Substitutions in a nanobody against a bacterial thiamine-binding domain protein

The target is a bacterial thiamine-binding protein domain-containing protein.

Target sequence: MKVIVDFCLVPIGVGVSVSKYIAECEKILAEAGLKTQLHAYGTNIEGDWEDVFKAIQRCHERVHEMGAPRISSTIRLGTRTDREQTMEDKVRSVQEKLQVT

Starting nanobody, numbered sequentially along its chain: EVQLVESGGGLVQAGGSLRLSCAASGFTGIVLVTDWYRQAPGKQRVVVASIFHDGETDYSNSVKGRFTISRDNAKNTVYLQMNSLKPEDTAVYYCAAAELGPDGYSKFYWGQGTQVTVSS

Predicted structure:
Amino acid sequence: MKVIVDFCLVPIGVGVSVSKYIAECEKILAEAGLKTQLHAYGTNIEGDWEDVFKAIQRCHERVHEMGAPRISSTIRLGTRTDREQTMEDKVRSVQEKLQVT
Amino acid sequence: EVQLVESGGGLVQAGGSLRLSCAASGFTGIVLVTDWYRQAPGKQRVVVASIFHDGETDYSNSVKGRFTISRDNAKNTVYLQMNSLKPEDTAVYYCAAAELGPDGYSKFYWGQGTQVTVSS
């Protein structure tokens, strides 16, 4: 089952600089072959349900290995079965509806 | 197209040193992290050293204190200085990198590898 996820991982107890943890998460997602797009407050992920959530778990494990004692994550996800839709299709559809017909 | 080309591998005696190079070309975005992985015969490929965009580094426990990862941005090259080599360091060493593209999409790339053999 294909899923589109908005994923935000926040390491807690690691001070103010979090860029290395975000870089590792982006690496893990890309290494897993998942389609990901980084944005200001998280990462959009597209892929098979099992592969996406396995990679998210790996992100948690890795960030803990790097010294974060606590992680708070927010996951917003969607699925649909009536037709196939990609992350680009969702953005494009909104852009088209915002234009004068 | 992105290319990662490793060099500097070879045969060395235990206690010796080697310096590996990973020459990179073709990136259009930000290189988030560059890694050295290794794969010993019959083993899984594992990360041994990482250098992040901001210059921070991370090492596996098996190489910490003996290996040093560094970067020369003018040459688009990442190095692995390997000191105090042991027979168990024998492996194919791979350069790998994660790129954040200008469109926000992330991609991961492998080099072809370079053989390091440490004789006792």
């Amino acid at each position: 089952m294909k899923v589109i996820v908005d994923f935000c991982l926040v390491p807690i107890g690691v001070g103010v600089s979090v860029s290395k943890y975000i870089a590792e998460c982006e690496k893990i997602l890309a290494e897993a072959g998942l389609k990901t797009q980084l944005h200001a407050y998280g990462t959009n992920i597209e892929g098979d349900w099992e592969d996406v959530f396995k990679a998210i778990q790996r992100c948690h494990e890795r960030v803990h290995e790097m010294g974060a004692p606590r992680i708070s994550s927010t996951i917003r996800l969607g699925t649909r079965t009536d037709r196939e839709q990609t992350m680009e299709d969702k953005v494009r559809s909104v852009q088209e509806k915002l234009q004068v017909t | 197209e992105v290319q990662l080309v490793e060099s500097g591998g070879g045969l060395v005696q235990a206690g010796g040193s080697l310096r590996l190079s990973c020459a990179a070309s073709g990136f259009t975005g930000i290189v988030l992290v560059t890694d050295w992985y290794r794969q010993a015969p019959g083993k899984q490929r594992v990360v041994v050293a990482s250098i992040f965009h901001d210059g921070e580094t991370d090492y596996s426990n098996s190489v910490k204190g003996r290996f040093t990862i560094s970067r020369d941005n003018a040459k688009n090259t990442v190095y692995l200085q390997m000191n105090s080599l042991k027979p168990e360091d024998t492996a194919v060493y791979y350069c790998a990198a994660a790129e954040l593209g200008p469109d926000g999409y992330s991609k991961f790339y492998w080099g072809q590898g370079t053989q390091v053999t440490v004789s006792s």

All structures and binding changes here come from a computational model of the interface, not from measurement.

The first candidate is Asp35Ser+Phe108Arg, and my reading of the prediction is that it greatly weakens binding. In the starting nanobody, Asp35 forms a salt bridge with target Lys27, and Phe108 rests against target Lys27, Ala30 and Glu31. The variant has no dependable pose, but removing an acid and adding a positive charge near one lysine is a plausible cost. The starting design remains the running best.

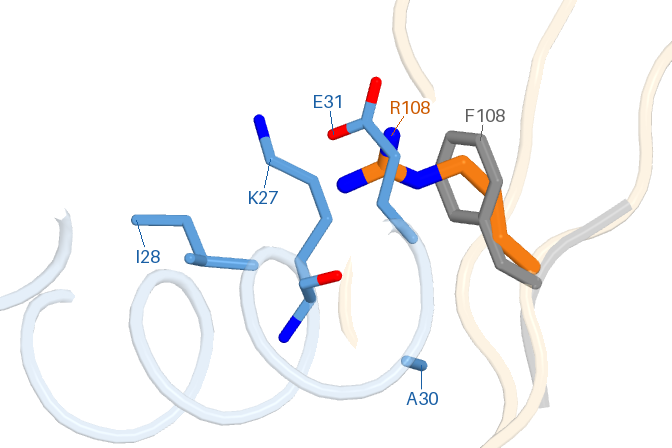
Phe108Arg overlaid on the earlier pose, with the old side chain gray, the new one orange, and target Lys27, Ile28, Ala30 and Glu31 blue. Throughout, dashed lines are the polar contacts of just the one model drawn; the text goes by what most predictions agree on, which may be fewer bonds.

Judged against the running best, the Phe52Ile+Asp58Ser variant's predicted hold on the target is far looser. In the binder's CDR2 loop, Phe52 covers target Lys20, Ala23 and Glu24, while Asp58 pairs with target Arg62. The new contacts are uncertain, although isoleucine lacks the ring's broad face and serine cannot form a salt bridge.

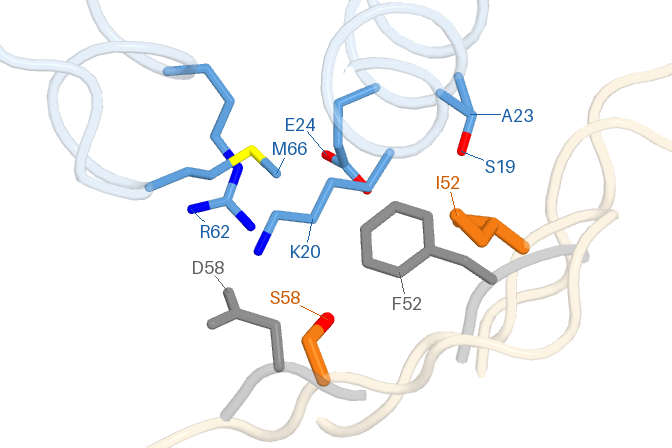
Phe52Ile+Asp58Ser beside target Lys20, Ala23, Glu24 and Arg62.

The Tyr105His+Ser106Leu+Phe108His variant's modelled binding falls far short of the running best. These CDR3 substitutions remove the hydroxyls of Tyr105 and Ser106, which hydrogen-bond to target Glu88 and Glu26 respectively, and make position 108 more polar. The model cannot place the variant reliably, and any of the changes could be responsible.

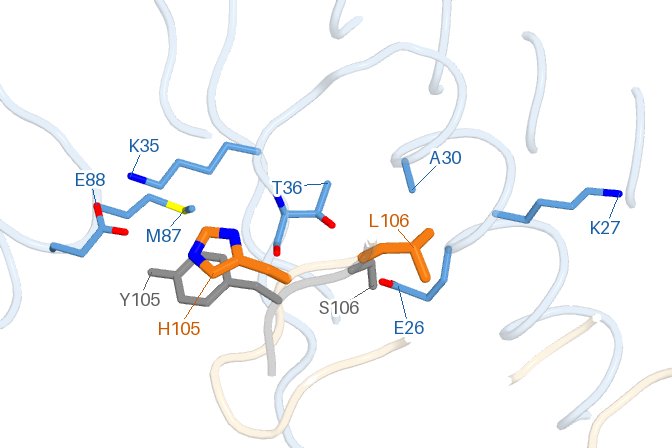
Tyr105His+Ser106Leu overlaid on the earlier pose, near target Glu26, Lys35, Thr36 and Glu88.

Asp35Gln+Asp54Thr+Phe108Tyr is predicted to be highly detrimental to binding, relative to the running best. Binder Asp54 only grazes target Ser19, so the likelier costs are losing the charge opposite target Lys27 and adding a hydroxyl to the ring beside target Ala30. Without a trustworthy pose, both remain inferences.

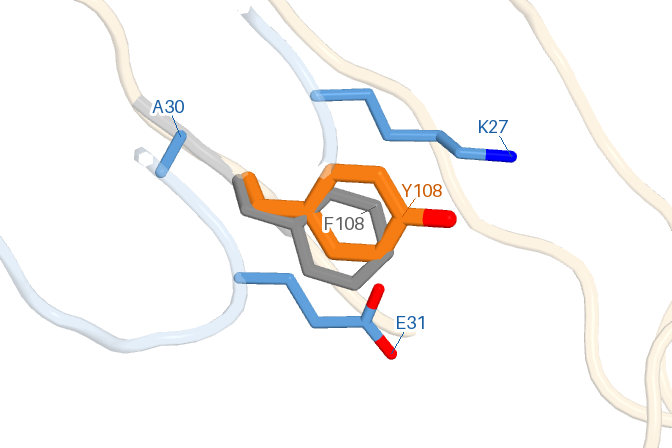
Phe108Tyr overlaid on the earlier pose, beside target Lys27, Ala30 and Glu31.

The Phe52Gln+Glu56Gln+Gly104His variant is expected to bind less strongly. It gives up both the ring and the acid that meet target Lys20. It also adds a side chain at binder Gly104, whose backbone hydrogen-bonds to that of target Leu38. No clear pose emerges to show which change matters.

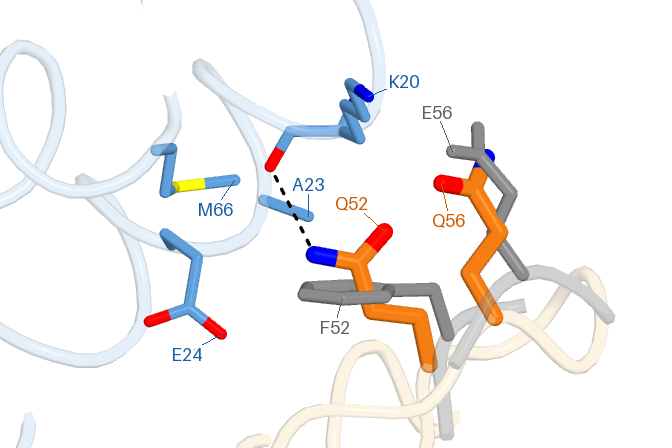
Phe52Gln+Glu56Gln with target Lys20, Ala23, Glu24 and Met66.

My guess from the model is that Ser50Asp+Leu100Phe sharply weakens binding. Binder Ser50 sits just within reach of target Lys27, and Leu100 lies against target Leu38. An acid near a lysine looks attractive, but it might crowd the binder's own Asp35, or the phenylalanine might be too bulky. The variant's placement is too uncertain to tell.

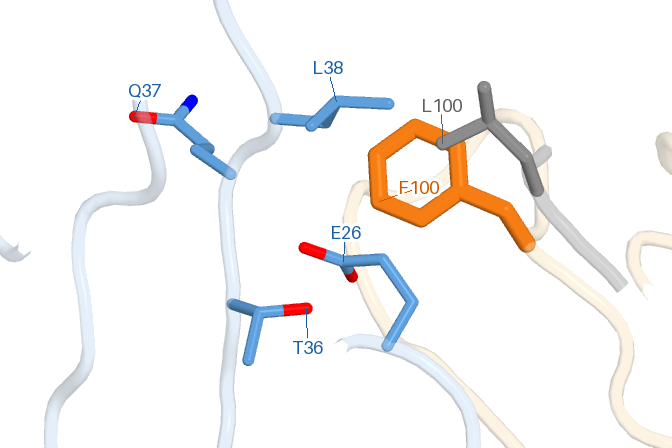
Leu100Phe with target Glu26, Thr36, Gln37 and Leu38.

Judged against the running best, the Val33Met+Tyr105Gln+Lys107Leu variant's computed hold is firmer. Binder Val33 leans on target Lys27, whereas the longer methionine also reaches Ala23 and Glu24 along that helix. Gln105 gives up tyrosine's packing on target Lys35 to Gln37 and its bond to Glu88, and position 107 still only brushes target Ala30.

Elsewhere, binder Tyr37 gains a hydrogen bond to target Lys27, and Ser106 settles against target Glu26 and adds a backbone hydrogen bond to target Thr36. Target Glu24 loses contact with binder Phe52 but is no longer close to the like-charged Asp35. Fuller coverage of the helix may explain the gain, though no substitution is isolated. This candidate becomes the running best.

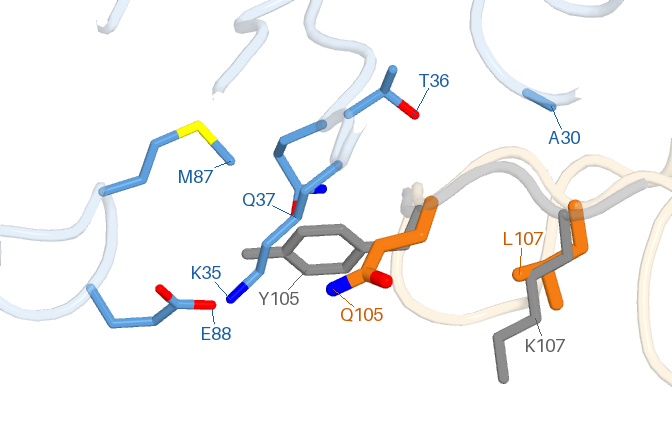
Tyr105Gln+Lys107Leu near target Ala30, Lys35, Thr36, Gln37 and Glu88.

The Asp35Trp+Phe52Met+Gln105Ser variant's predicted binding underperforms the running best by a wide margin. Tryptophan puts a bulky neutral ring where the salt bridge to target Lys27 belongs, and methionine replaces the ring lying on target Lys20, Ala23 and Met66. Binder Gln105 has little contact to lose, so the other substitutions are likelier causes, although no reliable pose confirms this.

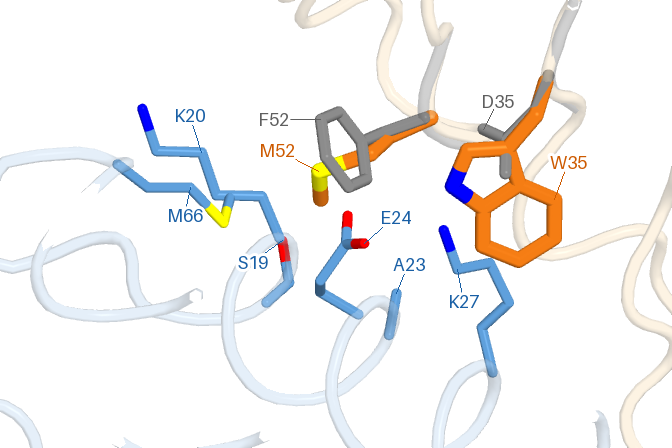
Asp35Trp+Phe52Met overlaid on the earlier pose, near target Lys20, Ala23, Lys27 and Met66.

Leu32Met+Ser106Gln is, by the model's estimate, very harmful to binding. Both original residues touch target Glu26, and Ser106 hydrogen-bonds to it. Glutamine can also donate a hydrogen bond, but may be too long for a space that suits serine. Its actual contacts are unresolved.

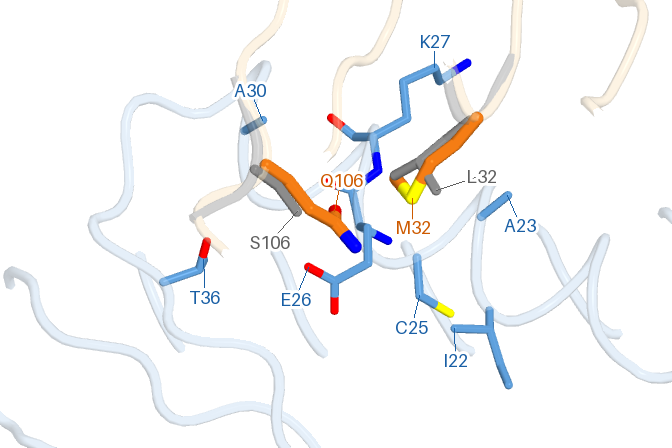
Leu32Met+Ser106Gln overlaid on the earlier pose, near target Ala23, Glu26 and Thr36.

The Met33Gln+Ser106Ala variant is predicted to bind much less strongly. Glutamine has roughly methionine's length but brings a polar amide to the patch around target Ala23, while alanine removes the hydroxyl that serves target Glu26. The pose is unsettled, yet the result suggests that similar size is not enough for at least one of these positions.

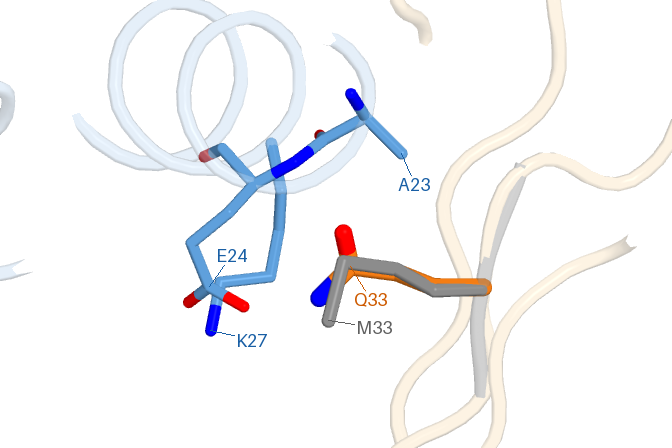
Met33Gln overlaid on the earlier pose, beside target Ala23, Glu24 and Lys27.

Going by the prediction, I expect Gln105Asp+Phe108Lys to weaken binding greatly. Binder Gln105 only skims the target strand, while Phe108 covers target Lys27, Ala30 and Glu31. No convincing pose is found. As with arginine earlier, a positive charge at 108 may sit poorly beside target Lys27, despite the nearby glutamate.

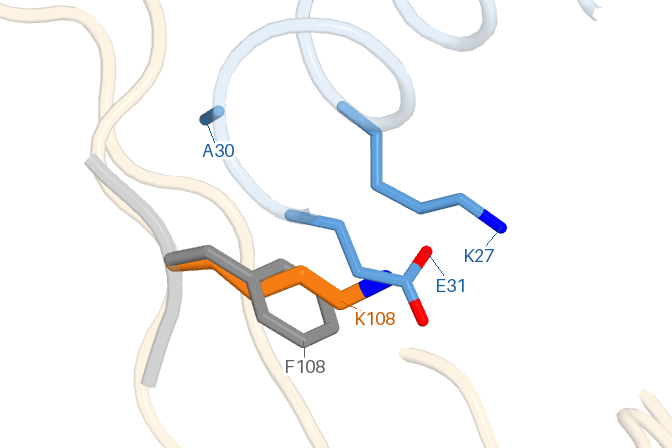
Phe108Lys overlaid on the earlier pose, beside target Lys27, Ala30 and Glu31.

Compared with the running best, the Phe52Tyr+Ala98Val variant's modelled hold is firmer. Tyr52 keeps a ring on target Lys20 and Ala23, exchanges contact with Met66 for Glu24, and hydrogen-bonds to that glutamate. Val98 touches target Lys27 as alanine does, with more nonpolar surface, and binder Asp54 gains a hydrogen bond to target Ser19. Keeping the ring while adding a donor plausibly helps, though valine may share the credit. Both substitutions carry forward.

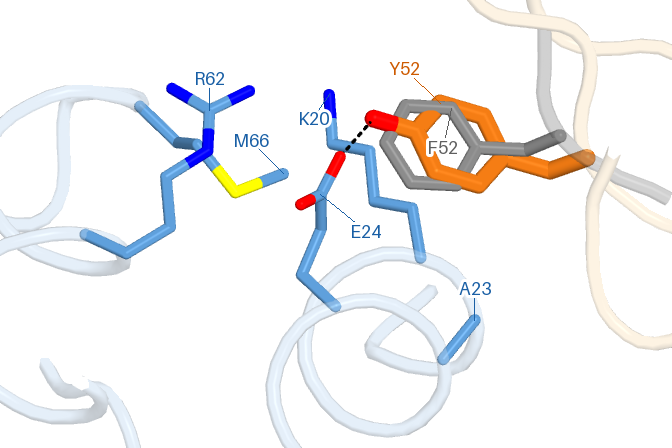
Phe52Tyr with target Lys20, Ala23, Glu24, Arg62 and Met66.

The Gly101Leu+Phe108Leu variant's predicted binding outperforms the running best. Leu108 stays on target Ala30 and Glu31 but lets go of Lys27, so an aromatic ring seems dispensable here. Leu101 makes no lasting target contact. Meanwhile, binder Gln105 now lies against target Lys35 and hydrogen-bonds to the backbone and side chain of target Thr36. The benefit may be indirect, since replacing a flexible glycine could reshape or steady CDR3. This candidate becomes the running best.

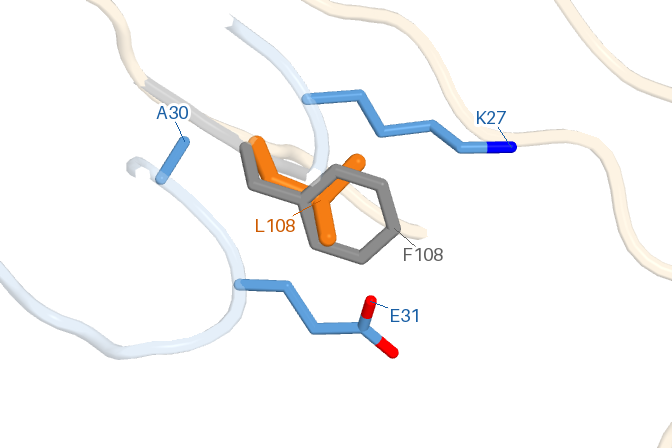
Phe108Leu with target Lys27, Ala30 and Glu31.

Thr28Ile+Met33Ala+His53Asp is computed to be strongly detrimental to binding. Where Met33 spans target Ala23, Glu24 and Lys27, alanine scarcely reaches Ala23. Binder position 28 stays off the interface, and Asp53 only grazes target Ser19. Binder Asp35 again sits near the like charge of target Glu24, and Gln105 slips off target Lys35. Binder Asp54 loses its bond to target Ser19, though it and Glu56 gain bonds to target Ser17. Lost methionine packing is the simplest explanation.

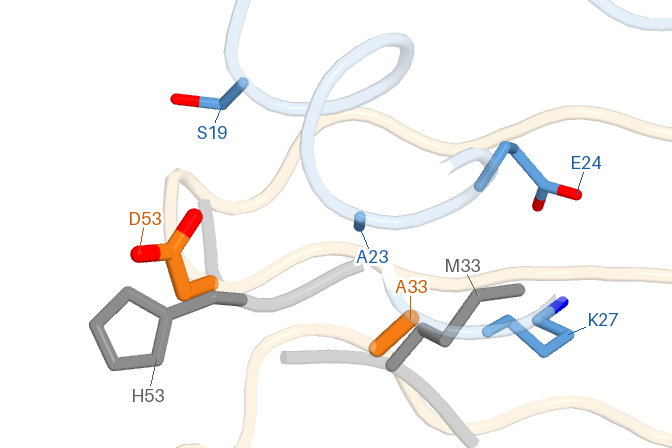
Met33Ala+His53Asp with target Ser19, Ala23, Glu24 and Lys27.

The Val98Ile+Asp103Leu variant probably binds less strongly, according to the model. Ile98 still meets target Lys27, and Leu103 keeps the backbone hydrogen bond to target Gln37. Binder Gln105 loses its bond to the side chain of target Thr36, while Tyr37 gains one to target Glu31. These small shifts do not clearly explain the decline.

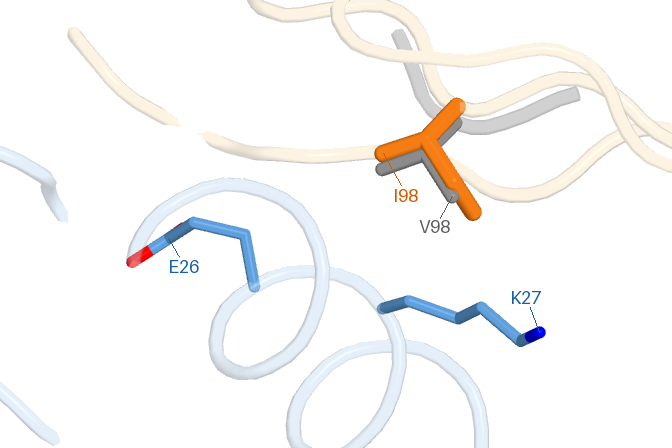
Val98Ile with target Glu26 and Lys27.

My reading of the model is that Met33Phe+Tyr52Asp weakens binding severely. Aspartate removes the ring from target Lys20 and Ala23 and would put a negative charge near target Glu24. Phenylalanine at 33 is nonpolar, but may be too rigid to follow the helix as methionine does. There is no credible pose against which to check either idea.

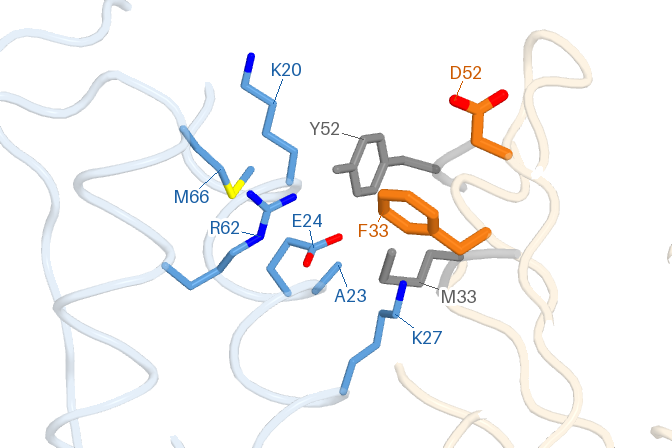
Met33Phe+Tyr52Asp near target Lys20, Ala23, Glu24 and Lys27.

Judged against the running best, the Gly104Asp+Leu107Ile variant's predicted hold is looser. Asp104 preserves the backbone bond to target Leu38 and adds packing there, and Ile107 brushes target Ala30 as leucine does. However, binder Gln105 loses its contact with target Lys35 and its hydrogen bonds to Thr36, suggesting that the loop shifts at a neighbor's expense.

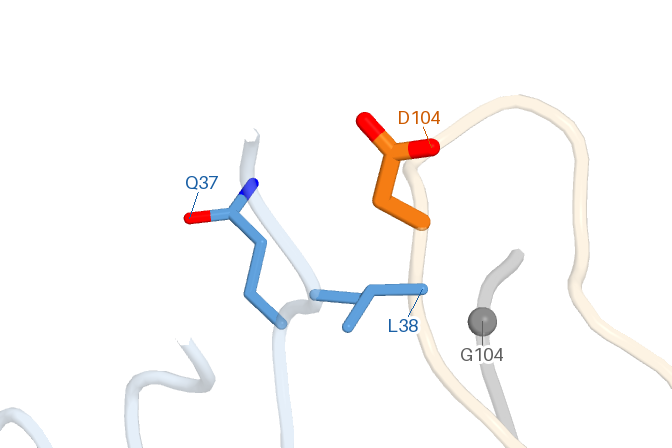
Gly104Asp with target Gln37 and Leu38.

The Leu100Tyr+Leu107Ala variant's computed binding underperforms the running best. Tyr100 keeps contact with target Leu38 and adds a hydrogen bond to its backbone, Ala107 remains marginal at target Ala30, and binder Asp54 gains a bond to target Ser17. Yet Gln105 again loses its packing on target Lys35 and its bonds to Thr36, which may outweigh those gains. The running best is unchanged.

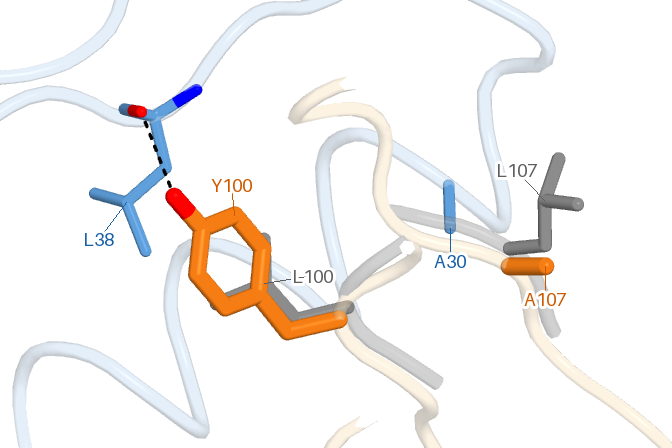
Leu100Tyr+Leu107Ala with target Ala30 and Leu38.

The best design overall carries Val33Met+Phe52Tyr+Ala98Val+Gly101Leu+Tyr105Gln+Lys107Leu+Phe108Leu. It is predicted to bind far better than the starting nanobody, with moderate confidence in its modelled interface.

Final sequence: EVQLVESGGGLVQAGGSLRLSCAASGFTGIVLMTDWYRQAPGKQRVVVASIYHDGETDYSNSVKGRFTISRDNAKNTVYLQMNSLKPEDTAVYYCAAVELLPDGQSLLYWGQGTQVTVSS

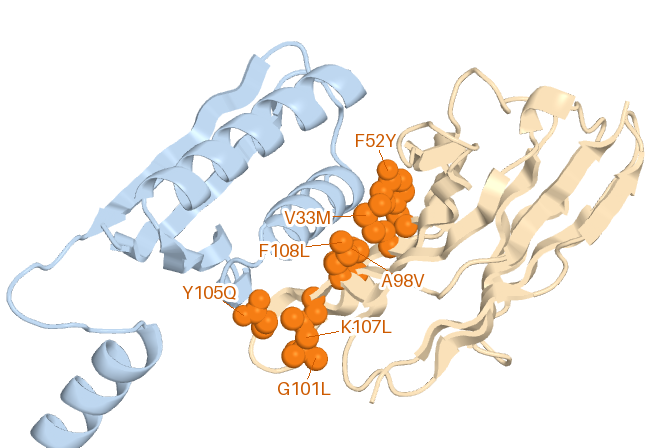
The whole final complex, with the target pale blue, the binder pale orange and side chains that differ from the start as orange spheres.

The predictions favor a binder that covers the target helix from Ser19 to Glu31 and hydrogen-bonds along the strand from Lys35 to Leu38. Because substitutions always come in groups, each positional preference is an inference. Against the helix, the favored binder residues are a flexible, nonpolar methionine at 33, a ring at 52, preferably tyrosine bonding to target Glu24, and modest nonpolar side chains at 32, 98 and 108. Acids at binder positions 35 and 56 pair with target Lys27 and Lys20, and the small hydroxyl of Ser106 suits target Glu26.

Along the strand, the predictions favor leucine at binder position 100, glycine at 104, and a CDR3 shape that lets Gln105 reach target Lys35 and Thr36. They disfavor removing those acids, the ring at 52 or the serine at 106, placing a tiny, polar or aromatic residue at 33, and making 108 charged or polar. Extra contacts with target Leu38 do not appear to pay when Gln105 loses its own.